Mutational analysis of a helical minibinder against ribosomal protein uL11

The target is the large ribosomal subunit protein uL11 from Actinomycetes, a protein that binds ribosomal RNA; the chain used here may be only one domain of it. The binder is a minibinder of 64 residues. No laboratory binding data inform this chapter: the structures and the effects of every mutation are computed.

Target sequence: MSHIVPDGSPLVYDKRLAEKELGMPAKKKLSAVVRIQQEGGNANVAKIGQALGTYGVNIVGVMKEFNEASAIHHGLQVSADVSIFEDRSFELSVKSPATTSLLLQAAGVRKGSPRPHAEHAGAVTVSQLREIAKVKLPDLNVDSMEAAEKIVAGTARSMGIKVTG

Starting design: SNEERKRRMMRMLNGIEDQLNEAYEEWMAEAEEAGDEAEMRKVERRYKEWMKQIQEAKEEVESQ

Structure prediction before any mutation:
Amino acid sequence: MSHIVPDGSPLVYDKRLAEKELGMPAKKKLSAVVRIQQEGGNANVAKIGQALGTYGVNIVGVMKEFNEASAIHHGLQVSADVSIFEDRSFELSVKSPATTSLLLQAAGVRKGSPRPHAEHAGAVTVSQLREIAKVKLPDLNVDSMEAAEKIVAGTARSMGIKVTG
Amino acid sequence: SNEERKRRMMRMLNGIEDQLNEAYEEWMAEAEEAGDEAEMRKVERRYKEWMKQIQEAKEEVESQ
């Protein structure tokens, strides 16, 4: 192990050398966690800069990673947690879109019904419902695809979107 | 393909650049209307810093 410090020495080493030659991870101290919400694949520089500018993080780097990770959700609002470290680096954790947003997109409507039991705002097929449940399954606190489907169907009902097929 | 990926990345970075240019014009117009020279200087510094980040990202893509 080339990282073994000399006998009697404290574990102090050149971080640059360790990262280059030995691959030893440098511990990063978390400075902040900032939640952002942007359109998938289309983060806005003014909004990201407003949220993150005071932390000294690479704004364009965050936007690049967000846009890449959320590209499949174009047209939907997508949340992400930006973990910012004291060395000004960041890590991005992108979440799936809200169930309501996925249902609106699948139904082709902009908003749910203001009176969901009196008038329908739109419809989704059972196949579309299942696809949404699959996307949401990692974020839902359930053990099965069947349970996830029931939760998504309940959300559709509450917003006036009927399930056909 | 690597060439499709680079074109996609460059298109994204050009879009971010367009957003920044538009935001700069709006921020500067608001600061000028208010007569706030300190805010105007902040807007200039912000624009230069973020434009530099965009150009560095473009250079990285081109070097791949």

In the modelled complex, two binder helices lie against a target surface built from helical residues (Val45, Ala46, Gly49, Ile59, Val60, Met63, Lys64, Asn67, Glu68) and neighbouring loops (Asn42 to Asn44, Val57, Asn58). On binder helix 1, Met9 rests on target Lys64 and Glu68, Met12 on Lys64 and Asn67, and Ile16 on Val45 and Met63. Further along, the side chain of binder Gln19 hydrogen-bonds to the backbone of target Ala43 and Val45, and Trp27 covers Ala46. On binder helix 2, Trp50 contacts target Val45, Gly49 and Ile59, Gln53 lies against Asn58 and Val60 while hydrogen-bonding to the backbone of Ile59 and Val60, and Ile54 also meets Val60. Each trial below changes one binder residue and is compared with the working design, the best found up to that point.

1. The first trial places E33A in helix 1 of the starting design. The variant is predicted to behave as an improved binder, and it becomes the working design. Glu33 has no lasting contact with the target, and neither does Ala33. The contacts therefore do not explain the gain. The mutation removes a negative charge and leaves a small side chain that suits a helix, so an effect on the binder itself is possible, but this is only an inference.

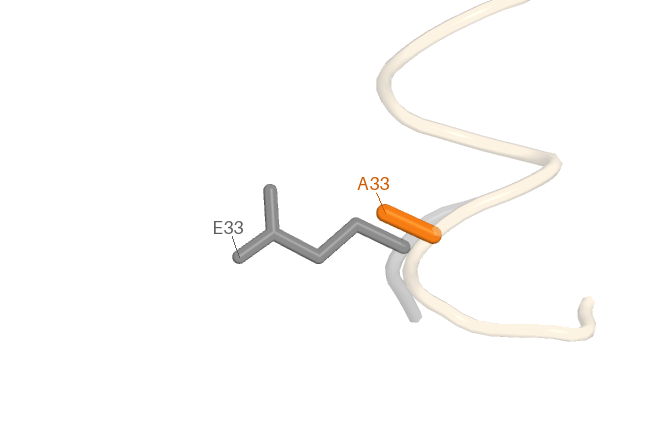
E33A in close-up, with the old side chain in gray and the new one in orange; no target residue, which would be blue, is close enough to be drawn. Each close-up shows one of several predicted models, with close polar atoms joined by dashes; the text follows the consensus of the predictions, so the two can differ.

2. R5Y lies near the start of helix 1. Its computed consequence for complex formation is a gain, and the mutation is carried forward alongside E33A. Arg5 makes no lasting contact with the target, whereas Tyr5 lightly touches target Lys64 and Glu68, the pair already met by binder Met9. An uncharged aromatic ring may find some purchase on these side chains where the charged arginine does not, though so light a contact is thin evidence for the whole effect.

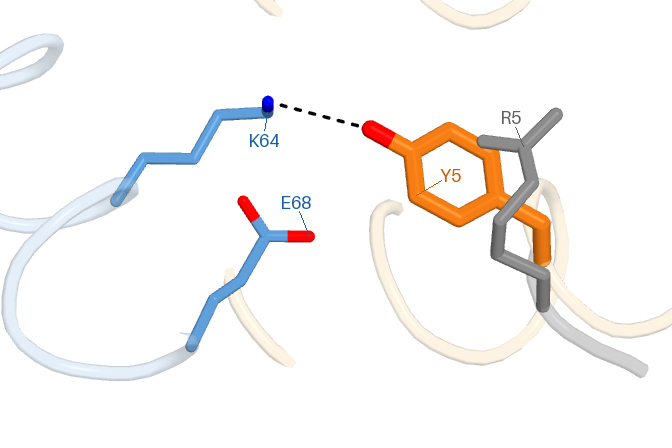
R5Y in close-up, with target residues Lys64 and Glu68.

3. Q19E affects the middle of helix 1. Introducing it is predicted to decrease affinity for the target, and the working design stays as it is. Gln19 touches target Val45 and hydrogen-bonds through its side chain to the backbone of Ala43 and Val45. In the variant the binder adopts a different pose, and Glu19 instead contacts Asn58 and Val60, with hydrogen bonds to the backbone of Ile59 and Val60. The new negative charge probably suits the original site less well than the neutral amide.

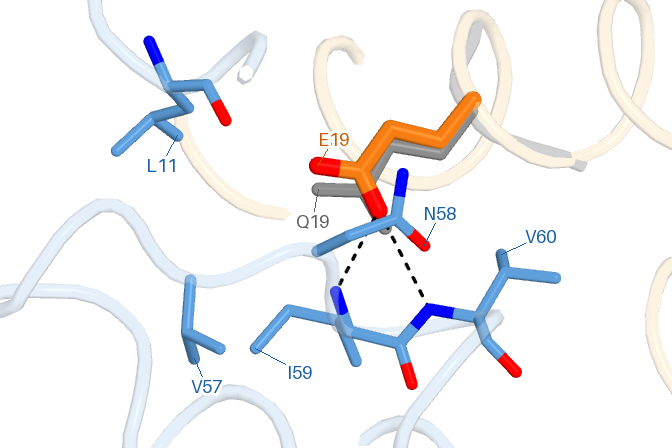
Q19E in close-up, the old binder laid onto the new pose, with target residues Leu11, Val57, Asn58, Ile59 and Val60.

4. L20F changes the residue next to Gln19. The variant is predicted to behave as a severely compromised binder, and the mutation is not kept. Leu20 only grazes target Val45, while Phe20 lies firmly against both Val45 and Val60. That apparent improvement comes with a cost, since binder Ile16 loses its contact with Val45. The larger ring probably crowds its neighbour, so more contact at one position does not mean a better interface.

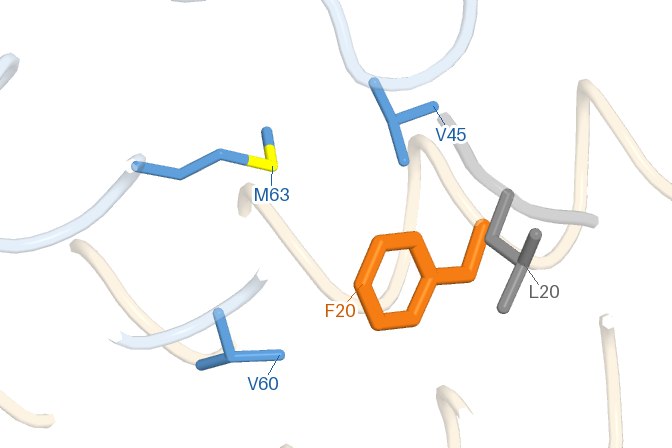
L20F in close-up, with target residues Val45, Val60 and Met63.

5. K48R is located in helix 2. Its computed consequence for complex formation is essentially no difference, and the working design is retained. Neither Lys48 nor Arg48 makes a lasting contact with the target. Both side chains are long and positively charged, which fits the unchanged prediction.

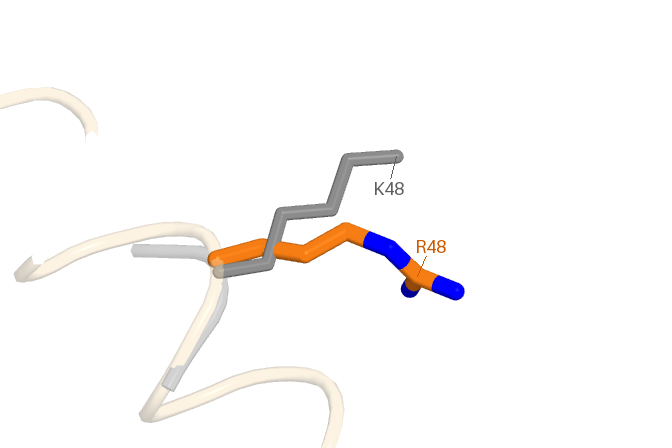
K48R in close-up; no target residue is close enough to be drawn.

6. I54L alters a contact residue of helix 2. Introducing it is predicted to leave affinity for the target about unchanged, and Ile54 is retained. Both isoleucine and leucine rest on target Val60, as might be expected of two nonpolar side chains of equal size. Elsewhere, binder Met9 loses its contact with Lys64 and Ile16 its contact with Val45, yet the prediction hardly moves; the contacts do not show why.

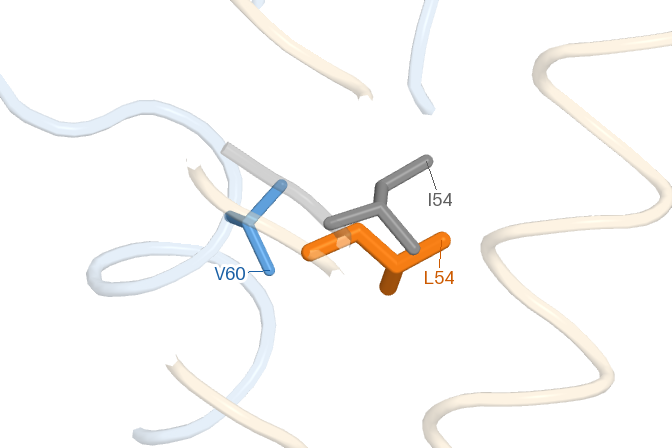
I54L in close-up, with target residue Val60.

7. A23G is a change in helix 1, between Gln19 and Trp27. The variant is predicted to behave as a severely compromised binder, and Ala23 stays. Both alanine and glycine only brush target Ala46, so the local contact explains little. The pose shifts, however: binder Met9 leaves Glu68, Met12 leaves Asn67, and Gln53 loses its hydrogen bond to the backbone of Val60. Glycine makes a helix more flexible, which may be why the damage reaches so far.

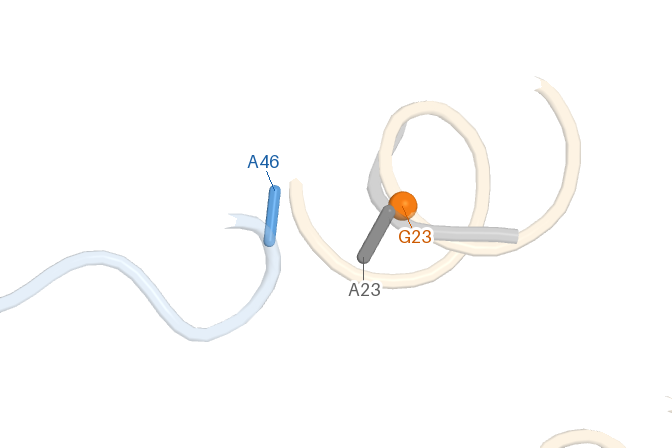
A23G in close-up, the old binder laid onto the new pose, with target residue Ala46.

8. L13R puts a charged residue next to Met12 in helix 1. Its computed consequence for complex formation is a large loss, and the working design is unchanged. Leu13 lightly touches target Val60. With Arg13 the model offers no reliable pose, so the new contacts cannot be read. A long, positively charged side chain is probably a poor replacement for a nonpolar one beside a valine.

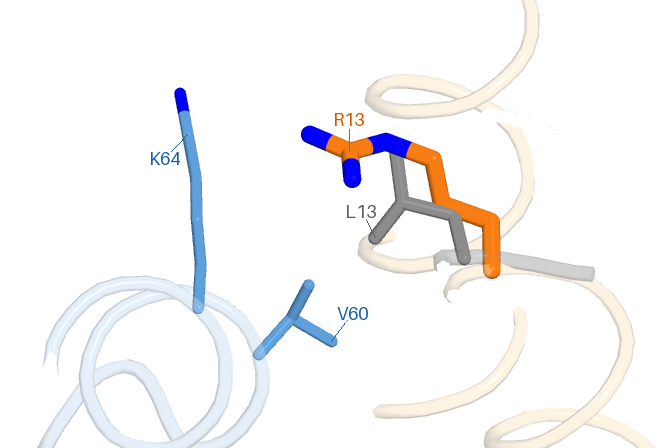
L13R in close-up, with target residues Val60 and Lys64.

9. I54N returns to the position tested in trial 6. Introducing it is predicted to leave affinity for the target about unchanged, and Ile54 again remains. Asn54 still lies against target Val60, although it is polar. Binder Leu20 gains a contact with Val45 while Ile16 loses its own with the same residue. Taken with I54L, this suggests that position 54 does not depend strongly on a nonpolar side chain.

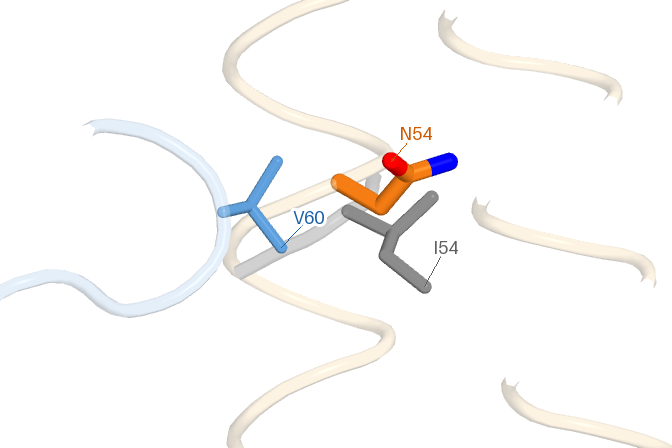
I54N in close-up, with target residue Val60.

10. W50F replaces the tryptophan of helix 2. The variant is predicted to behave as a severely compromised binder, and Trp50 is kept. Trp50 spans target Val45, Gly49 and Ile59. No dependable pose is found for the phenylalanine variant, so its contacts remain unknown. Phenylalanine is aromatic too but smaller, and it may fail to fill the same space.

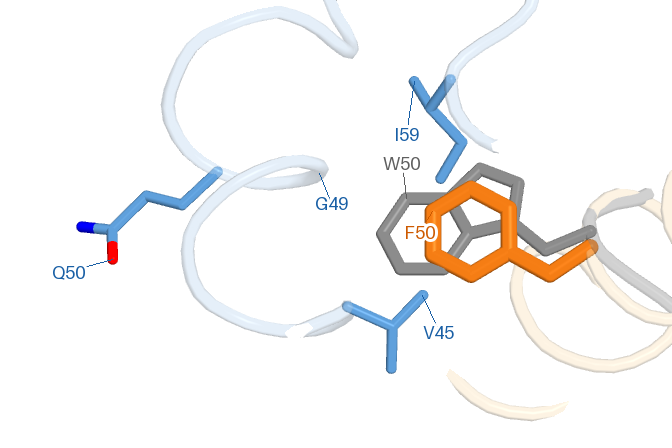
W50F in close-up, the variant laid onto the earlier design's pose, with target residues Val45, Gly49, Gln50 and Ile59.

11. Q53W introduces a large ring one helical turn after Trp50. Its computed consequence for complex formation is a large loss, and Gln53 is retained. Gln53 contacts target Asn58 and Val60 and hydrogen-bonds to the backbone of Ile59 and Val60. The tryptophan variant yields no pose that can be trusted. Its bulk is probably too great for the space that glutamine occupies.

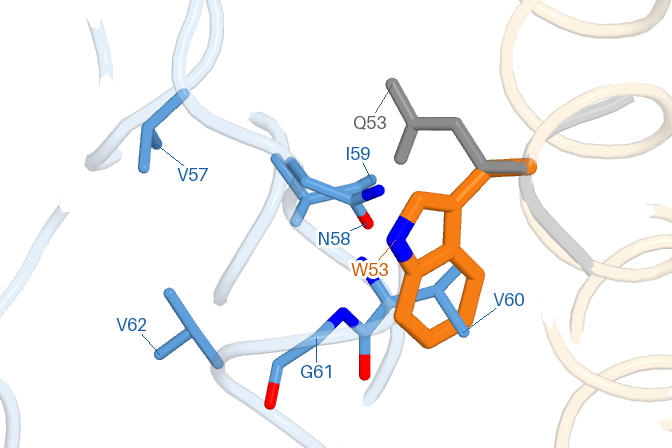
Q53W in close-up, the variant laid onto the earlier design's pose, with target residues Val57 to Val62.

12. I16K places a charge in the centre of the helix 1 contacts. Introducing it is predicted to decrease affinity for the target greatly, and Ile16 remains. Ile16 sits against target Val45 and Met63, both nonpolar. For Lys16 the modelled pose is too uncertain to interpret. A positive charge is likely to be unwelcome between such neighbours.

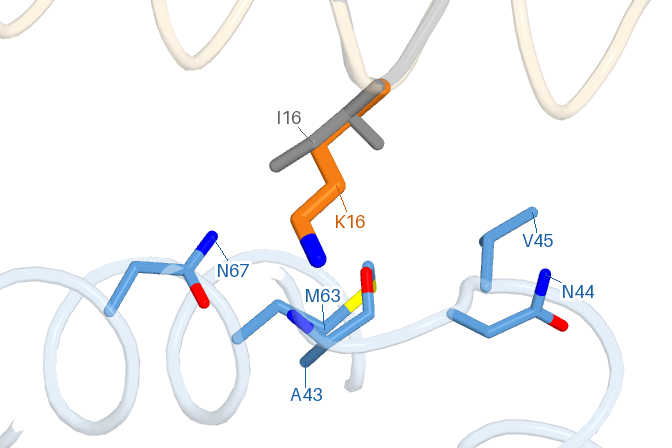
I16K in close-up, the variant laid onto the earlier design's pose, with target residues Ala43, Asn44, Val45, Met63 and Asn67.

13. W50N is a second test of position 50. The variant is predicted to behave as a severely compromised binder, and the working design does not change. The contacts at stake are again those of Trp50 with target Val45, Gly49 and Ile59, and again no pose is secure enough to show what replaces them. Asparagine is small and polar, so it probably cannot supply the broad nonpolar surface of tryptophan.

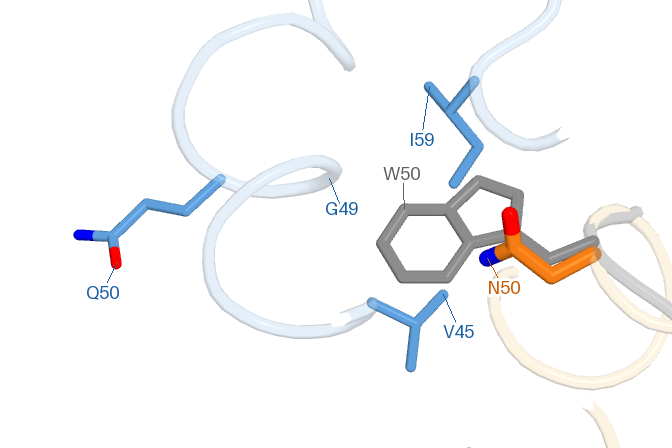
W50N in close-up, the variant laid onto the earlier design's pose, with target residues Val45, Gly49, Gln50 and Ile59.

14. Q53E returns to position 53. Its computed consequence for complex formation is a loss, and Gln53 is kept. Glu53 preserves every listed contact of its predecessor: it touches target Asn58 and Val60 and hydrogen-bonds to the backbone of Ile59 and Val60. Elsewhere, binder Met9 loses Lys64 and Ile16 loses Val45. Similar losses accompany the neutral I54L, so they are not a sufficient explanation; the added negative charge may be what costs affinity in the prediction.

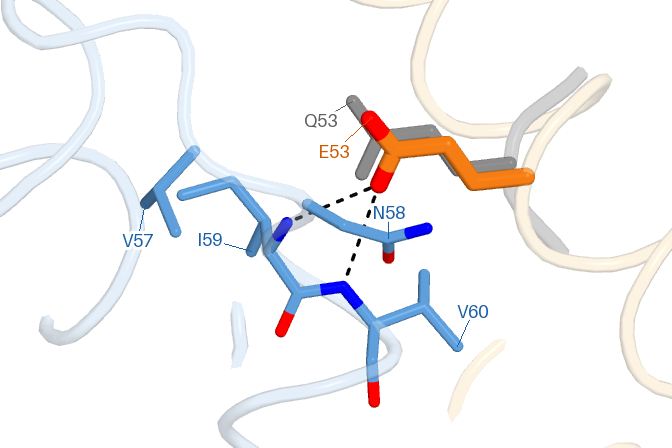
Q53E in close-up, with target residues Val57, Asn58, Ile59 and Val60.

15. M12L exchanges one nonpolar residue of helix 1 for another. Introducing it is predicted to decrease affinity for the target greatly, and Met12 stays. Met12 rests on target Lys64 and Asn67, whereas Leu12 contacts Gly49 instead. Polarity hardly changes, so the shorter reach of leucine is the likelier cause, although the contacts alone do not account for so large an effect.

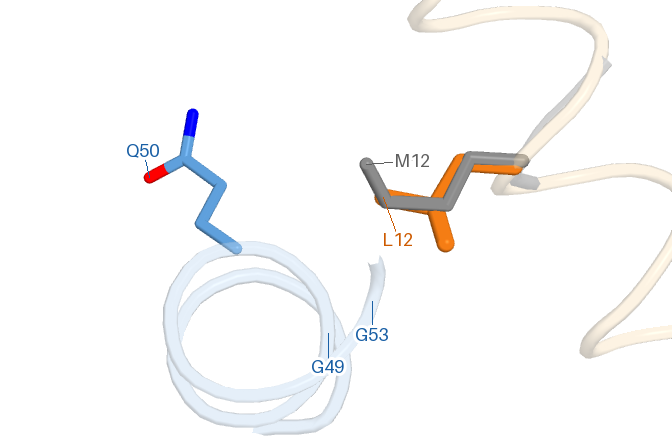
M12L in close-up, the old binder laid onto the new pose, with target residues Gly49, Gln50 and Gly53.

16. M9F alters the neighbouring helical turn. The variant is predicted to behave as a severely compromised binder, and Met9 is retained. Met9 lies on target Lys64 and Glu68. In the variant the binder takes up a different pose, with Phe9 against Gln50. The bulky, rigid ring probably cannot settle where the flexible methionine does.

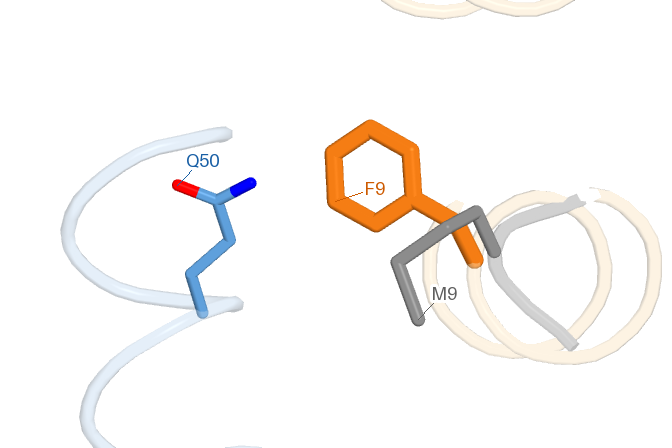
M9F in close-up, the old binder laid onto the new pose, with target residue Gln50.

17. Q19F is the second change at position 19. Its computed consequence for complex formation is a large loss, and Gln19 remains. The hydrogen bonds from Gln19 to the backbone of target Ala43 and Val45 disappear, as does the contact with Val45. The pose differs, and Phe19 meets Asn58 and Val60, the same pair that Glu19 touches. A phenylalanine side chain cannot form such hydrogen bonds, which probably contributes to the loss.

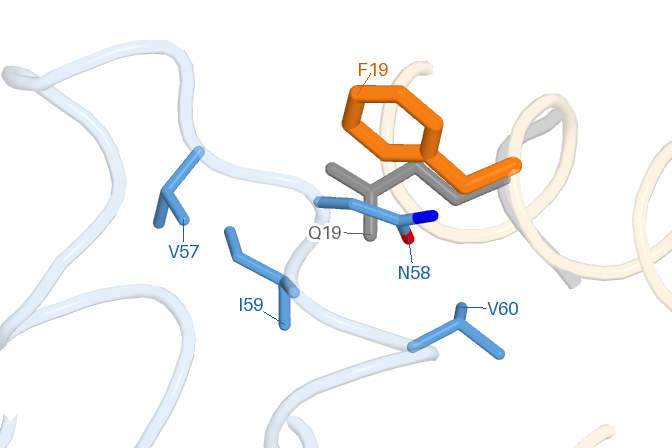
Q19F in close-up, the old binder laid onto the new pose, with target residues Val57, Asn58, Ile59 and Val60.

18. Q53L is the third change at position 53. Introducing it is predicted to leave affinity for the target about unchanged, and the working design stands. Leu53 keeps the contact with target Val60 but gives up Asn58 and both backbone hydrogen bonds, while binder Ile54 loses Val60. Nonpolar contact with the valine may compensate for the missing hydrogen bonds.

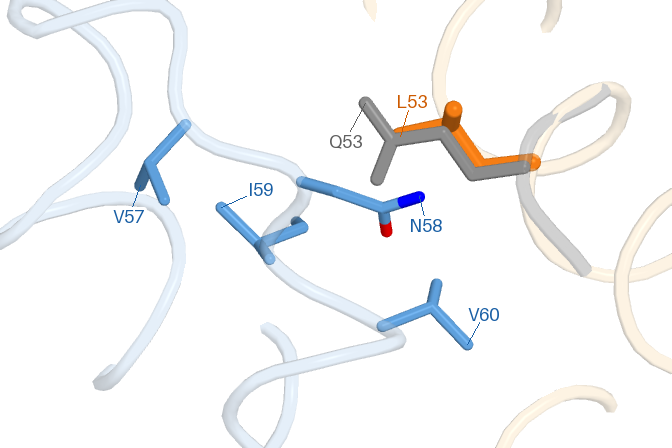
Q53L in close-up, with target residues Val57, Asn58, Ile59 and Val60.

The best design overall is therefore the starting design with E33A and R5Y, and it is predicted to bind better than the start. Its modelled interface is confident and largely preserves the original contacts.

Final design: SNEEYKRRMMRMLNGIEDQLNEAYEEWMAEAEAAGDEAEMRKVERRYKEWMKQIQEAKEEVESQ

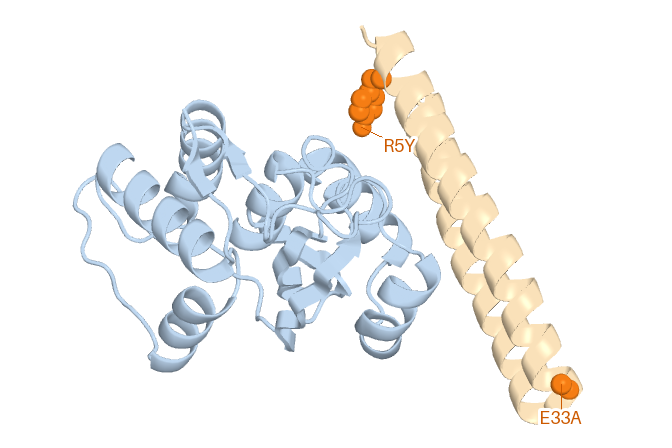
The whole final complex, with the target in pale blue, the binder in pale orange and the side chains that differ from the start as orange spheres.

Taken together, the predictions favor a binder that presents two helices to this uL11 surface and keeps most of its core contacts intact. Position 50 needs tryptophan over target Val45, Gly49 and Ile59, since neither a smaller ring nor a small polar residue replaces it. Position 16 calls for a nonpolar side chain against Val45 and Met63, and position 13 likewise appears to resist a positive charge. Methionine is favored at positions 9 and 12, near Lys64, Asn67 and Glu68, over the one alternative tried at each. Position 19 favors the neutral, hydrogen-bonding glutamine facing the backbone of Ala43 and Val45, over both a charged and an aromatic residue.

Position 53 is more permissive: glutamine and leucine are predicted to serve about equally well, while glutamate is worse and tryptophan much worse. Its hydrogen bonds therefore seem useful but replaceable. Position 54 accepts isoleucine, leucine or asparagine beside Val60. Trp27, over Ala46, is never varied, so its importance remains open.

What the predictions advise against is extra bulk at positions 20 and 53, glycine at position 23, and charge among the nonpolar contacts. Outside the core there is room for improvement: a tyrosine at position 5 that reaches lightly toward Lys64 and Glu68, and an alanine at position 33, whose benefit the contacts leave unexplained.